Substitutions in a minibinder against protease synthase and sporulation protein PAI 2

The target was protease synthase and sporulation protein PAI 2 from Dermatophilus congolensis.

Target sequence: MYVPAHFRMSDEQVHGYIASAQTADVVTVTDGVPEATFLPLQWVDDGTLWGRLRMHVARNNPIVRDYGRREPGGQALVIVRGPDEYVSPAGLPSHEDTGRVVPTWNYVVVHAYGPLLLHEDSVWLREHVAQLSDRFESGSSEQWRTDDAPGDFIEKMLRAVVGVEIPIERVVAKCKFAQNKAPSDVQVLLRRAESRGDEQCAAIYRDVALPAARARAQTLRSLRRG

Starting binder sequence: GKREVQFDLLELVFELGLDDERKAEAHLRFLRERSPELAEKMRGAFEAMMARGTPEQQARQMKASLARFPADELRTLLAVAQEYDRELRAAR

Co-folded model of the target and the binder:
Amino acid sequence: MYVPAHFRMSDEQVHGYIASAQTADVVTVTDGVPEATFLPLQWVDDGTLWGRLRMHVARNNPIVRDYGRREPGGQALVIVRGPDEYVSPAGLPSHEDTGRVVPTWNYVVVHAYGPLLLHEDSVWLREHVAQLSDRFESGSSEQWRTDDAPGDFIEKMLRAVVGVEIPIERVVAKCKFAQNKAPSDVQVLLRRAESRGDEQCAAIYRDVALPAARARAQTLRSLRRG
Amino acid sequence: GKREVQFDLLELVFELGLDDERKAEAHLRFLRERSPELAEKMRGAFEAMMARGTPEQQARQMKASLARFPADELRTLLAVAQEYDRELRAAR
């Protein structure tokens, strides 16, 4: 992925997207052919820079054969998507003044790389499923727990799945949200996001893009004086 | 003077978004049609800028690179960048 300096994310920003991710695409390669599996996930702080991701797949998923028996610990890519939006140049100050803006998409994306590890151990699987369900039930007034079901039913269900764990070794991340544009353009984009109730995009324009655009303008002014 | 041309060119480089490698390459193709020698020198300036890790460091590096050009070359580079800007706007 191409990431120019003005679209680079801080480690704190990247951690935020990885740790808060609820789902992702997991990309695996078998015999030179990429495959993708869309999965719920749980991030775990393991004391390393990026931590690790825990998931589970159906036992008949090709991952189980290919990464369990043929290529244990083979590399995988996890794609975590943040917000995205189409941006029209119409009504932006730079479009009106100079015409130096074109239609584009703004987006956040995180690519996490690491070895794909399989877990068939029932203790590991029970702990993972309980942690995952507790996380997604935490917002409910009546929270389901794994103990709410008969123990033999849960054990039978866990036999149908295999755990997946990816210690994250490397990350490539991009936040393309007009950080390289004039501050007045970014202010319009922020107001547009606010007016349509898109708080995810509005927060990025407010907290990331506008400060970056202002810092860029200030740097150029200071270099003219000095 | 040389200093004013240098800063006008520096500002236009960033206004045209030439701190993006793809946009810098498109501009270099346009410049090469007019002066292959200046295009090669300016390619060196873009490469030095792209090697820096932050936008501020990139701007400082481009300023330093442009300071090494003679004033007549800076005037030519600025004129070509202004022509490029006009052609991009006319293509819309």
């Amino acid at each position: 992925m191409y990431v120019p300096a003005h679209f680079r994310m801080s480690d704190e920003q990247v951690h935020g997207y990885i740790a808060s991710a609820q789902t992702a695409d997991v990309v695996t390669v078998t015999d030179g052919v990429p495959e993708a599996t869309f999965l719920p996930l749980q991030w775990v702080d393991d004391g390393t820079l990026w931590g690790r991701l825990r998931m589970h797949v159906a036992r008949n998923n090709p991952i189980v054969r290919d990464y369990g028996r043929r290529e244990p610990g083979g590399q995988a890519l996890v794609i975590v998507r943040g917000p995205d939006e189409y941006v029209s140049p119409a009504g932006l100050p730079s479009h009106e003044d100079t015409g130096r803006v074109v239609p584009t998409w703004n987006y956040v994306v995180v690519h996490a790389y690491g070895p794909l590890l399989l877990h068939e151990d029932s203790v590991w699987l029970r702990e993972h499923v309980a942690q995952l369900s507790d996380r997604f039930e935490s917002g409910s007034s009546e929270q389901w727990r794994t103990d709410d079901a008969p123990g033999d039913f849960i054990e039978k269900m866990l036999r149908a799945v295999v755990g997946v764990e990816i210690p994250i070794e490397r990350v490539v991340a991009k936040c393309k949200f007009a950080q390289n544009k004039a501050p007045s353009d970014v202010q319009v984009l922020l107001r547009r996001a606010e007016s349509r109730g898109d708080e995810q995009c509005a927060a990025i324009y407010r907290d990331v893009a506008l400060p970056a655009a202002r810092a860029r303008a200030q740097t150029l002014r200071s270099l003219r004086r000095g | 003077g040389k200093r004013e041309v240098q800063f006008d060119l520096l500002e236009l480089v960033f206004e045209l978004g030439l701190d993006d490698e793809r946009k810098a390459e498109a501009h270099l193709r346009f410049l090469r049609e007019r002066s292959p020698e200046l295009a090669e020198k300016m390619r060196g300036a873009f490469e030095a800028m792209m090697a820096r890790g932050t936008p501020e460091q990139q701007a400082r590096q481009m300023k330093a690179s442009l300071a090494r050009f003679p004033a007549d070359e800076l005037r030519t580079l600025l004129a070509v960048a202004q022509e490029y800007d006009r052609e991009l706007r006319a293509a819309r």

All structures and binding effects described here were predicted by computation, and none was measured.

1. The first candidate carried E11V in binder helix 1, where E11 formed a salt bridge with target R224. Adding it was predicted to make binding far weaker than in the reference (the best design so far, here the starting binder), so it was dropped. No reliable bound pose emerged. Valine is short and uncharged, so losing the pairing with the arginine was the likely cause.

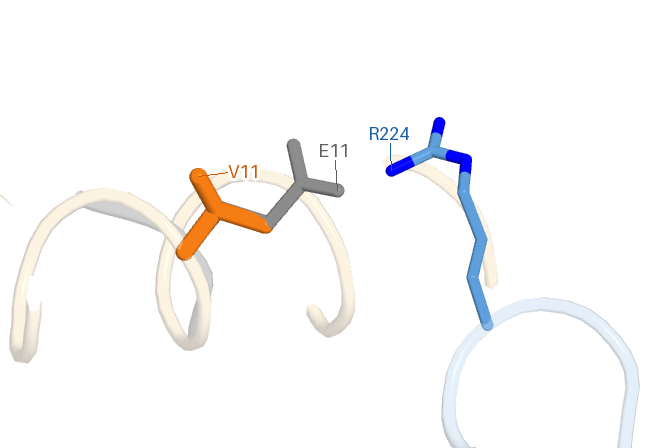
E11V laid onto the reference pose near target R224, with the old side chain gray, the new one orange and target residues blue. Throughout, dashed lines are the polar contacts of just the one model drawn; only those that persist from model to model count as bonds in the text.

2. Next came R3S/F7Y/E21T/G53W. Binder R3 hydrogen bonded to the backbone of target R225, and F7 lay against target L223 and R224. Binder E21 rested on target Y2, and the backbones of E21 and G53 hydrogen bonded to target Y2 and R8, respectively. Applied together, the substitutions were predicted to be detrimental to binding and were discarded. The candidate could not be placed with confidence, and no single change could be blamed.

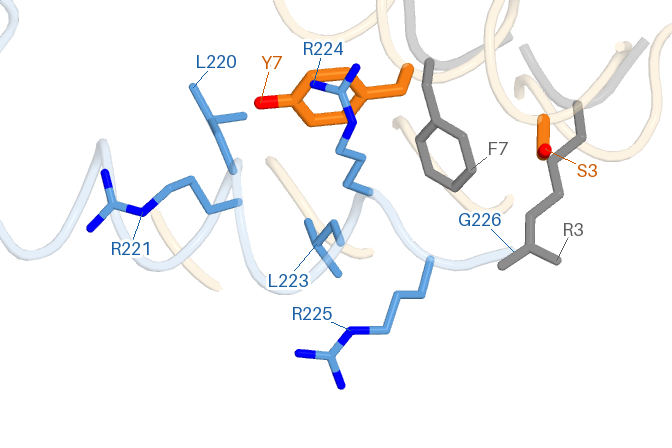
F7Y and R3S near target L223, R224 and R225.

3. F7G removed the helix 1 ring that lay against target L223 and R224. Where it was made, modelled affinity climbed, and this candidate became the reference. G7 only grazed target R224, and binder R92 lost its hydrogen bond to the backbone of target G99. The contacts did not explain the gain, and glycine usually destabilizes a helix. Possibly a large side chain here hindered the approach to the target helix.

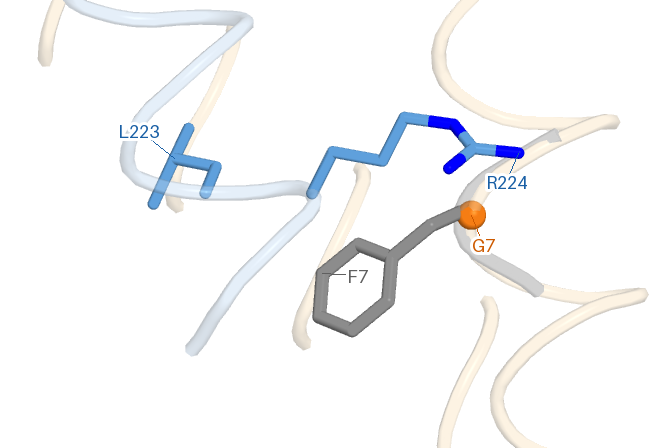
F7G beside target L223 and R224.

4. Q6L/M50F/R52A/R92Q changed Q6 in helix 1, M50 in helix 3, loop residue R52 and the terminal R92. Binder R52 brushed target R8, and the others had no persistent target contact. Introducing the set raised predicted affinity greatly, and all four were carried into the new reference. Q92 hydrogen bonded to the backbone of target G99, while L6, F50 and A52 made no lasting contact. The restored bond may have helped, as may shedding two positive charges near an arginine-rich site, but their contributions were not separated.

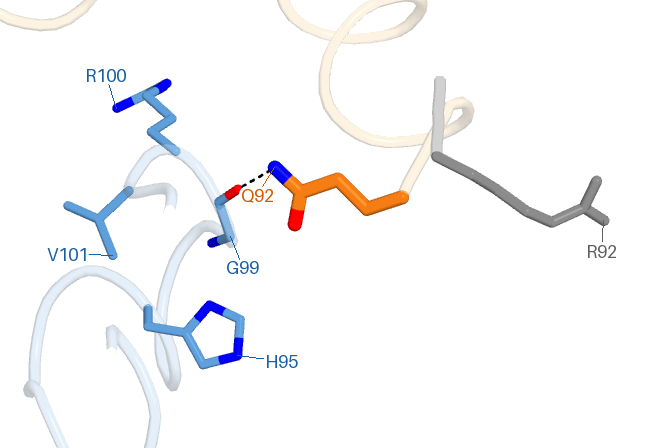
R92Q near target G99, R100 and V101.

5. P55F replaced the helix 4 proline that sat against target A5 and H6. With it added, binding was expected to be much weaker, and the reference stood. F55 lay against target R216, T219 and L220 instead, and binder G53 lost its backbone hydrogen bond to target R8. New contacts with target Y2 and V102 did not compensate. The large ring probably shifted this part of the binder away from the target's N-terminal segment.

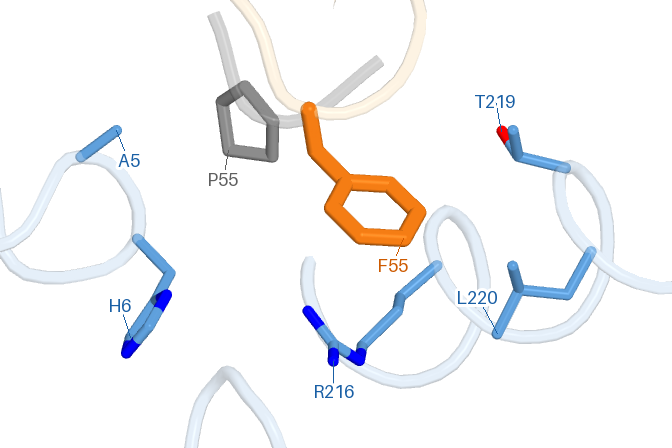
P55F among target A5, H6, R216, T219 and L220.

6. F14N altered a helix 1 residue that leaned on target L220 and hydrogen bonded through its backbone to target R216. The substitution was predicted to be highly detrimental and was not kept. N14 still touched L220, but the bond to R216 was gone, although binder E15 and D19 gained packing on target R100 and H6. A small polar amide was presumably a poor replacement for an aromatic ring beside leucine.

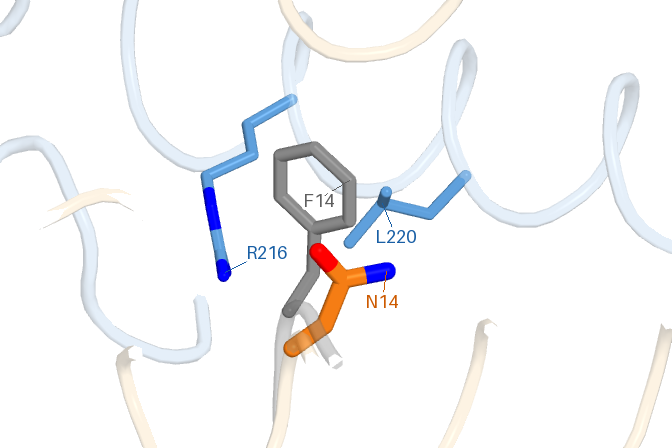
F14N beside target R216 and L220.

7. E56D shortened a helix 4 side chain that only grazed target T219. Computed affinity fell sharply, so E56 stayed. D56 nevertheless hydrogen bonded to T219, and binder D20 and R22 gained interactions with target Y2, leaving the loss unexplained by the contacts. Aspartate's shorter reach or different backbone preferences might have altered how the helix sat.

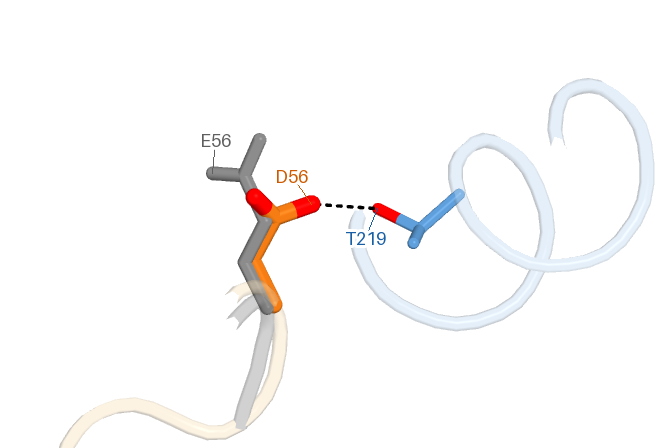
E56D beside target T219.

8. In D19Y/A59F/K63Y/R89D, the original loop residue D19 hydrogen bonded to target H6 and formed a salt bridge with target R216. In helix 4, A59 brushed target T219, L220 and L223, while K63 bonded to the backbones of target L223 and G226. In helix 5, R89 bonded to the backbone of target T98 and lay against target R100. Introducing the set lowered predicted affinity greatly, and it was rejected. No dependable pose resulted. Lost polar bonds and crowding by three aromatic rings were both plausible causes.

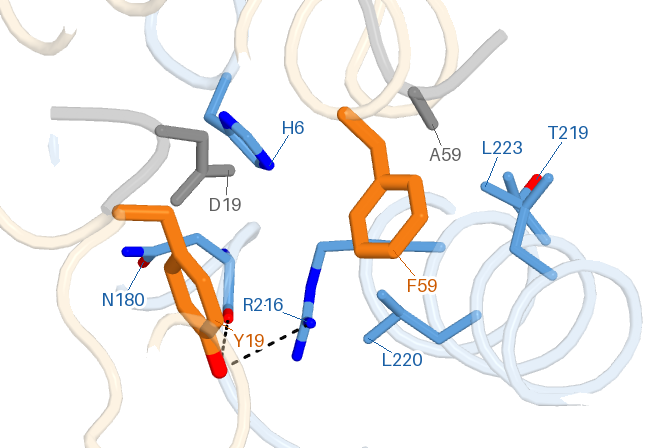
D19Y and A59F near target H6, R216, T219, L220 and L223.

9. E15R/D20S/Q58S/R89I followed. Binder E15 formed a salt bridge with target R100, D20 rested on target Y2, Q58 brushed target A5, and R89 contacted target T98 and R100. Adding these substitutions was predicted to make binding far weaker, and none was retained. The bound arrangement was uncertain. Turning E15 into a positive residue facing R100 was a natural suspect, but that change was never tested alone.

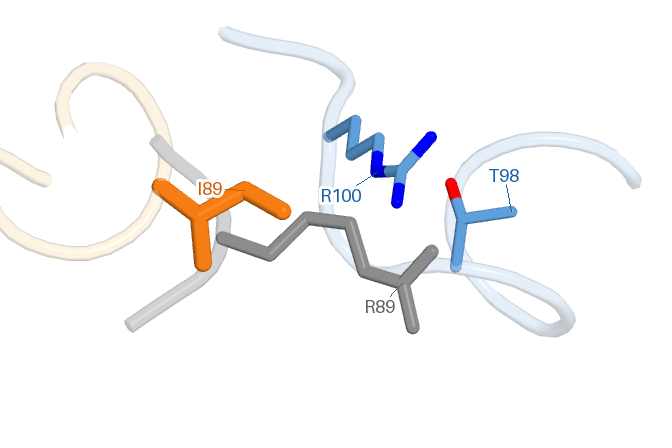
R89I beside target T98 and R100.

10. F14Q/D19Y/D20E/P55V changed four contact residues: F14 at target R216 and L220, D19 at target H6 and R216, D20 at target Y2, and P55 at target A5 and H6. Applied to the reference, the set was predicted to be strongly detrimental and was dropped. No trustworthy pose was found. Changing both binder partners of R216 at once may have been costly, though the other substitutions could also have contributed.

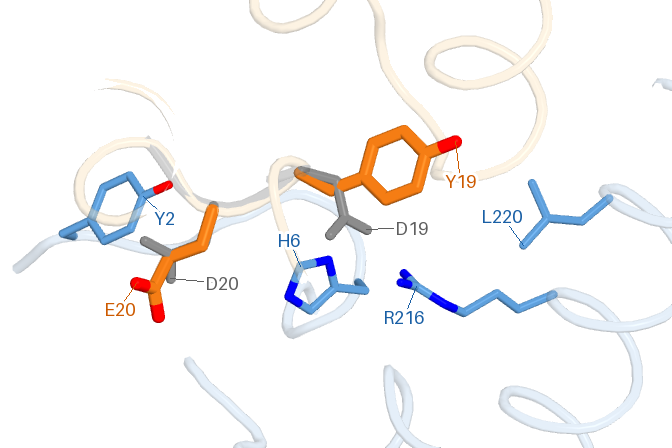
D19Y and D20E laid onto the reference pose near target Y2, H6, R216 and L220.

11. E21K reversed the charge of a helix 2 residue that rested on target Y2 and hydrogen bonded to it through the binder backbone. Where it was made, predicted affinity was roughly preserved, and the reference kept E21. K21 made the same contacts. Charge probably mattered little because both residues offer the same backbone and an aliphatic stretch to lay against tyrosine.

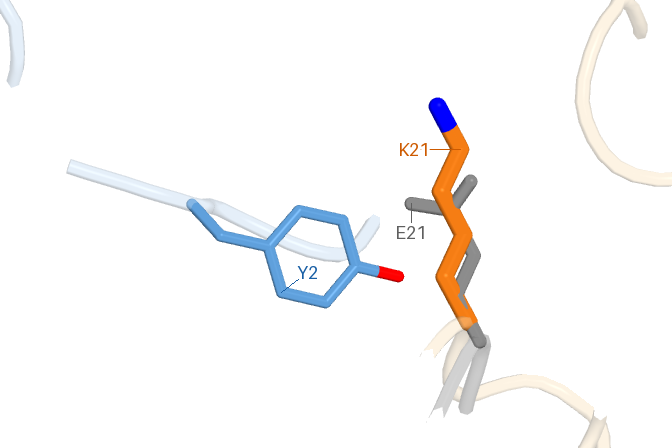
E21K beside target Y2.

12. G53I put a branched side chain on the loop glycine whose backbone hydrogen bonded to target R8. Introducing it lowered modelled affinity, so glycine remained. The bond survived, and binder D20 and R22 gained interactions with target Y2, so the contacts offered no explanation. The loop may have needed glycine's conformational freedom, which would also fit the candidate containing G53W.

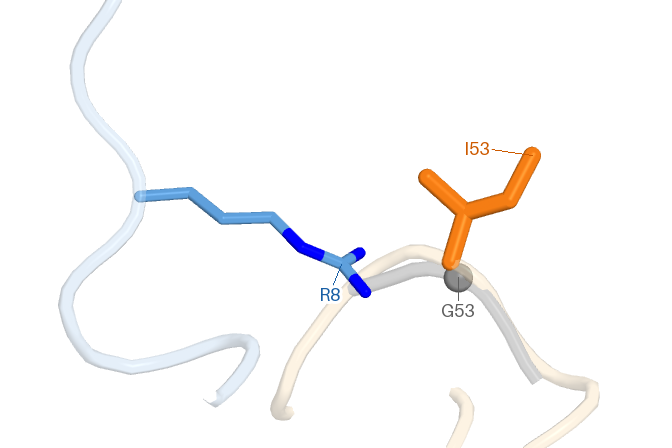
G53I beside target R8.

13. T54M changed the next loop residue, which lightly touched target A5. Adding it was expected to make binding much weaker, and it was set aside. M54 had no consistent target contact, but so small a loss hardly explained the result. Threonine often caps the start of a helix, so T54 may have stabilized binder helix 4.

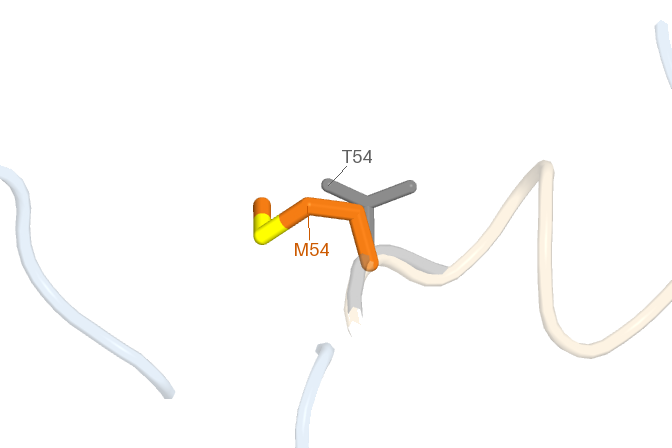
Close-up of T54M in the binder.

14. In V5A/G7D/D20E/Q92R, the original V5 had no regular target contact, and the G7 backbone by now hydrogen bonded to target R224. Binder D20 rested on target Y2, and Q92 bonded to the backbone of target G99. The combination was predicted to be very detrimental and was not adopted. A5 in the binder still lacked a steady contact, D7 and R92 kept their hydrogen bonds, R92 added packing on G99, and E20 bonded to target N180 instead of resting on Y2. Filling position 7, leaving Y2 or restoring a positive charge could each have mattered.

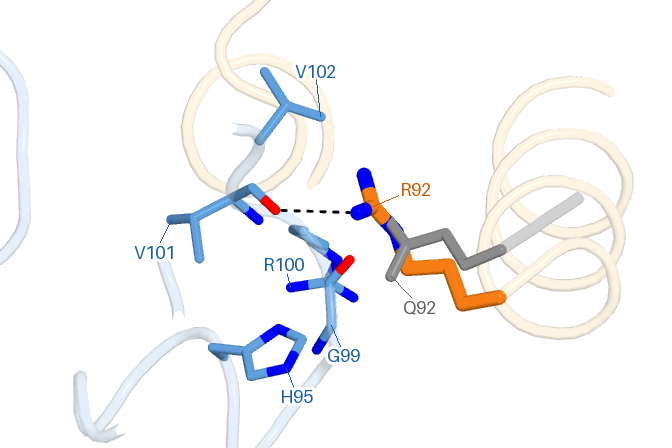
Q92R near target G99, R100 and V101.

15. G7E added an acidic side chain to the helix 1 glycine whose backbone bonded to target R224. Predicted affinity fell, and G7 was retained. E7 lay against R224 without that bond or a salt bridge, and binder K63 lost its bond to the backbone of target G226. As with phenylalanine, the side chain may have obstructed a close fit, despite its complementary charge.

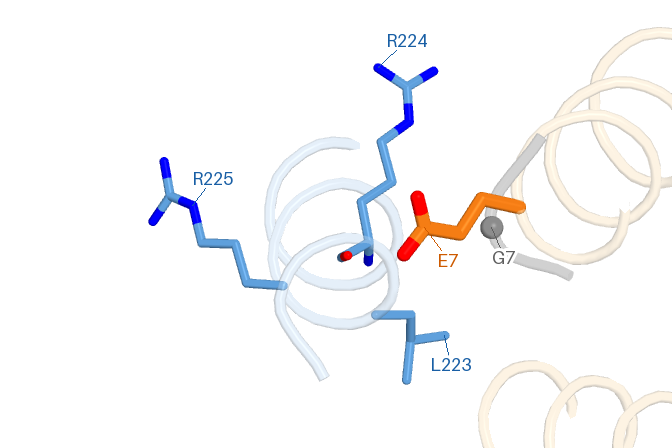
G7E beside target L223, R224 and R225.

The best design overall was candidate 4, carrying Q6L/F7G/M50F/R52A/R92Q relative to the start. It was predicted to bind far better than the starting binder, with a confidently modelled interface.

Final binder sequence: GKREVLGDLLELVFELGLDDERKAEAHLRFLRERSPELAEKMRGAFEAMFAAGTPEQQARQMKASLARFPADELRTLLAVAQEYDRELRAAQ

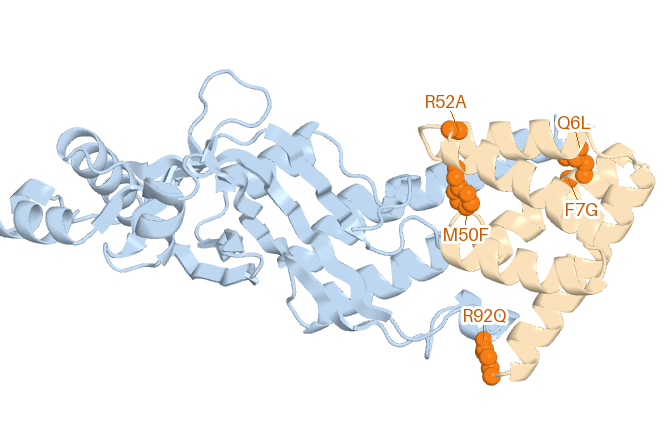
The final complex, with the target pale blue, the binder pale orange and side chains that differ from the start as orange spheres.

Overall, the predictions favored acidic binder residues facing the target's arginines: D8 and E11 at R224, E15 and D85 at R100, and D19 at R216. Only E11 was tested alone. Nonpolar packing came from binder L10 on target L223, aromatic F14 on target L220 and compact P55 on target A5 and H6. Binder K63, R89 and Q92 supplied long polar side chains that bonded to the target backbone.

The predictions also favored glycine at binder positions 7 and 53, threonine at 54 and glutamate at 56, while position 21 accepted either glutamate or lysine. They argued against removing the charge at 11, placing a polar amide at 14, or adding bulk at 7 and 53 through 55. Extra contacts alone were a poor guide, since several candidates gained them while losing predicted affinity.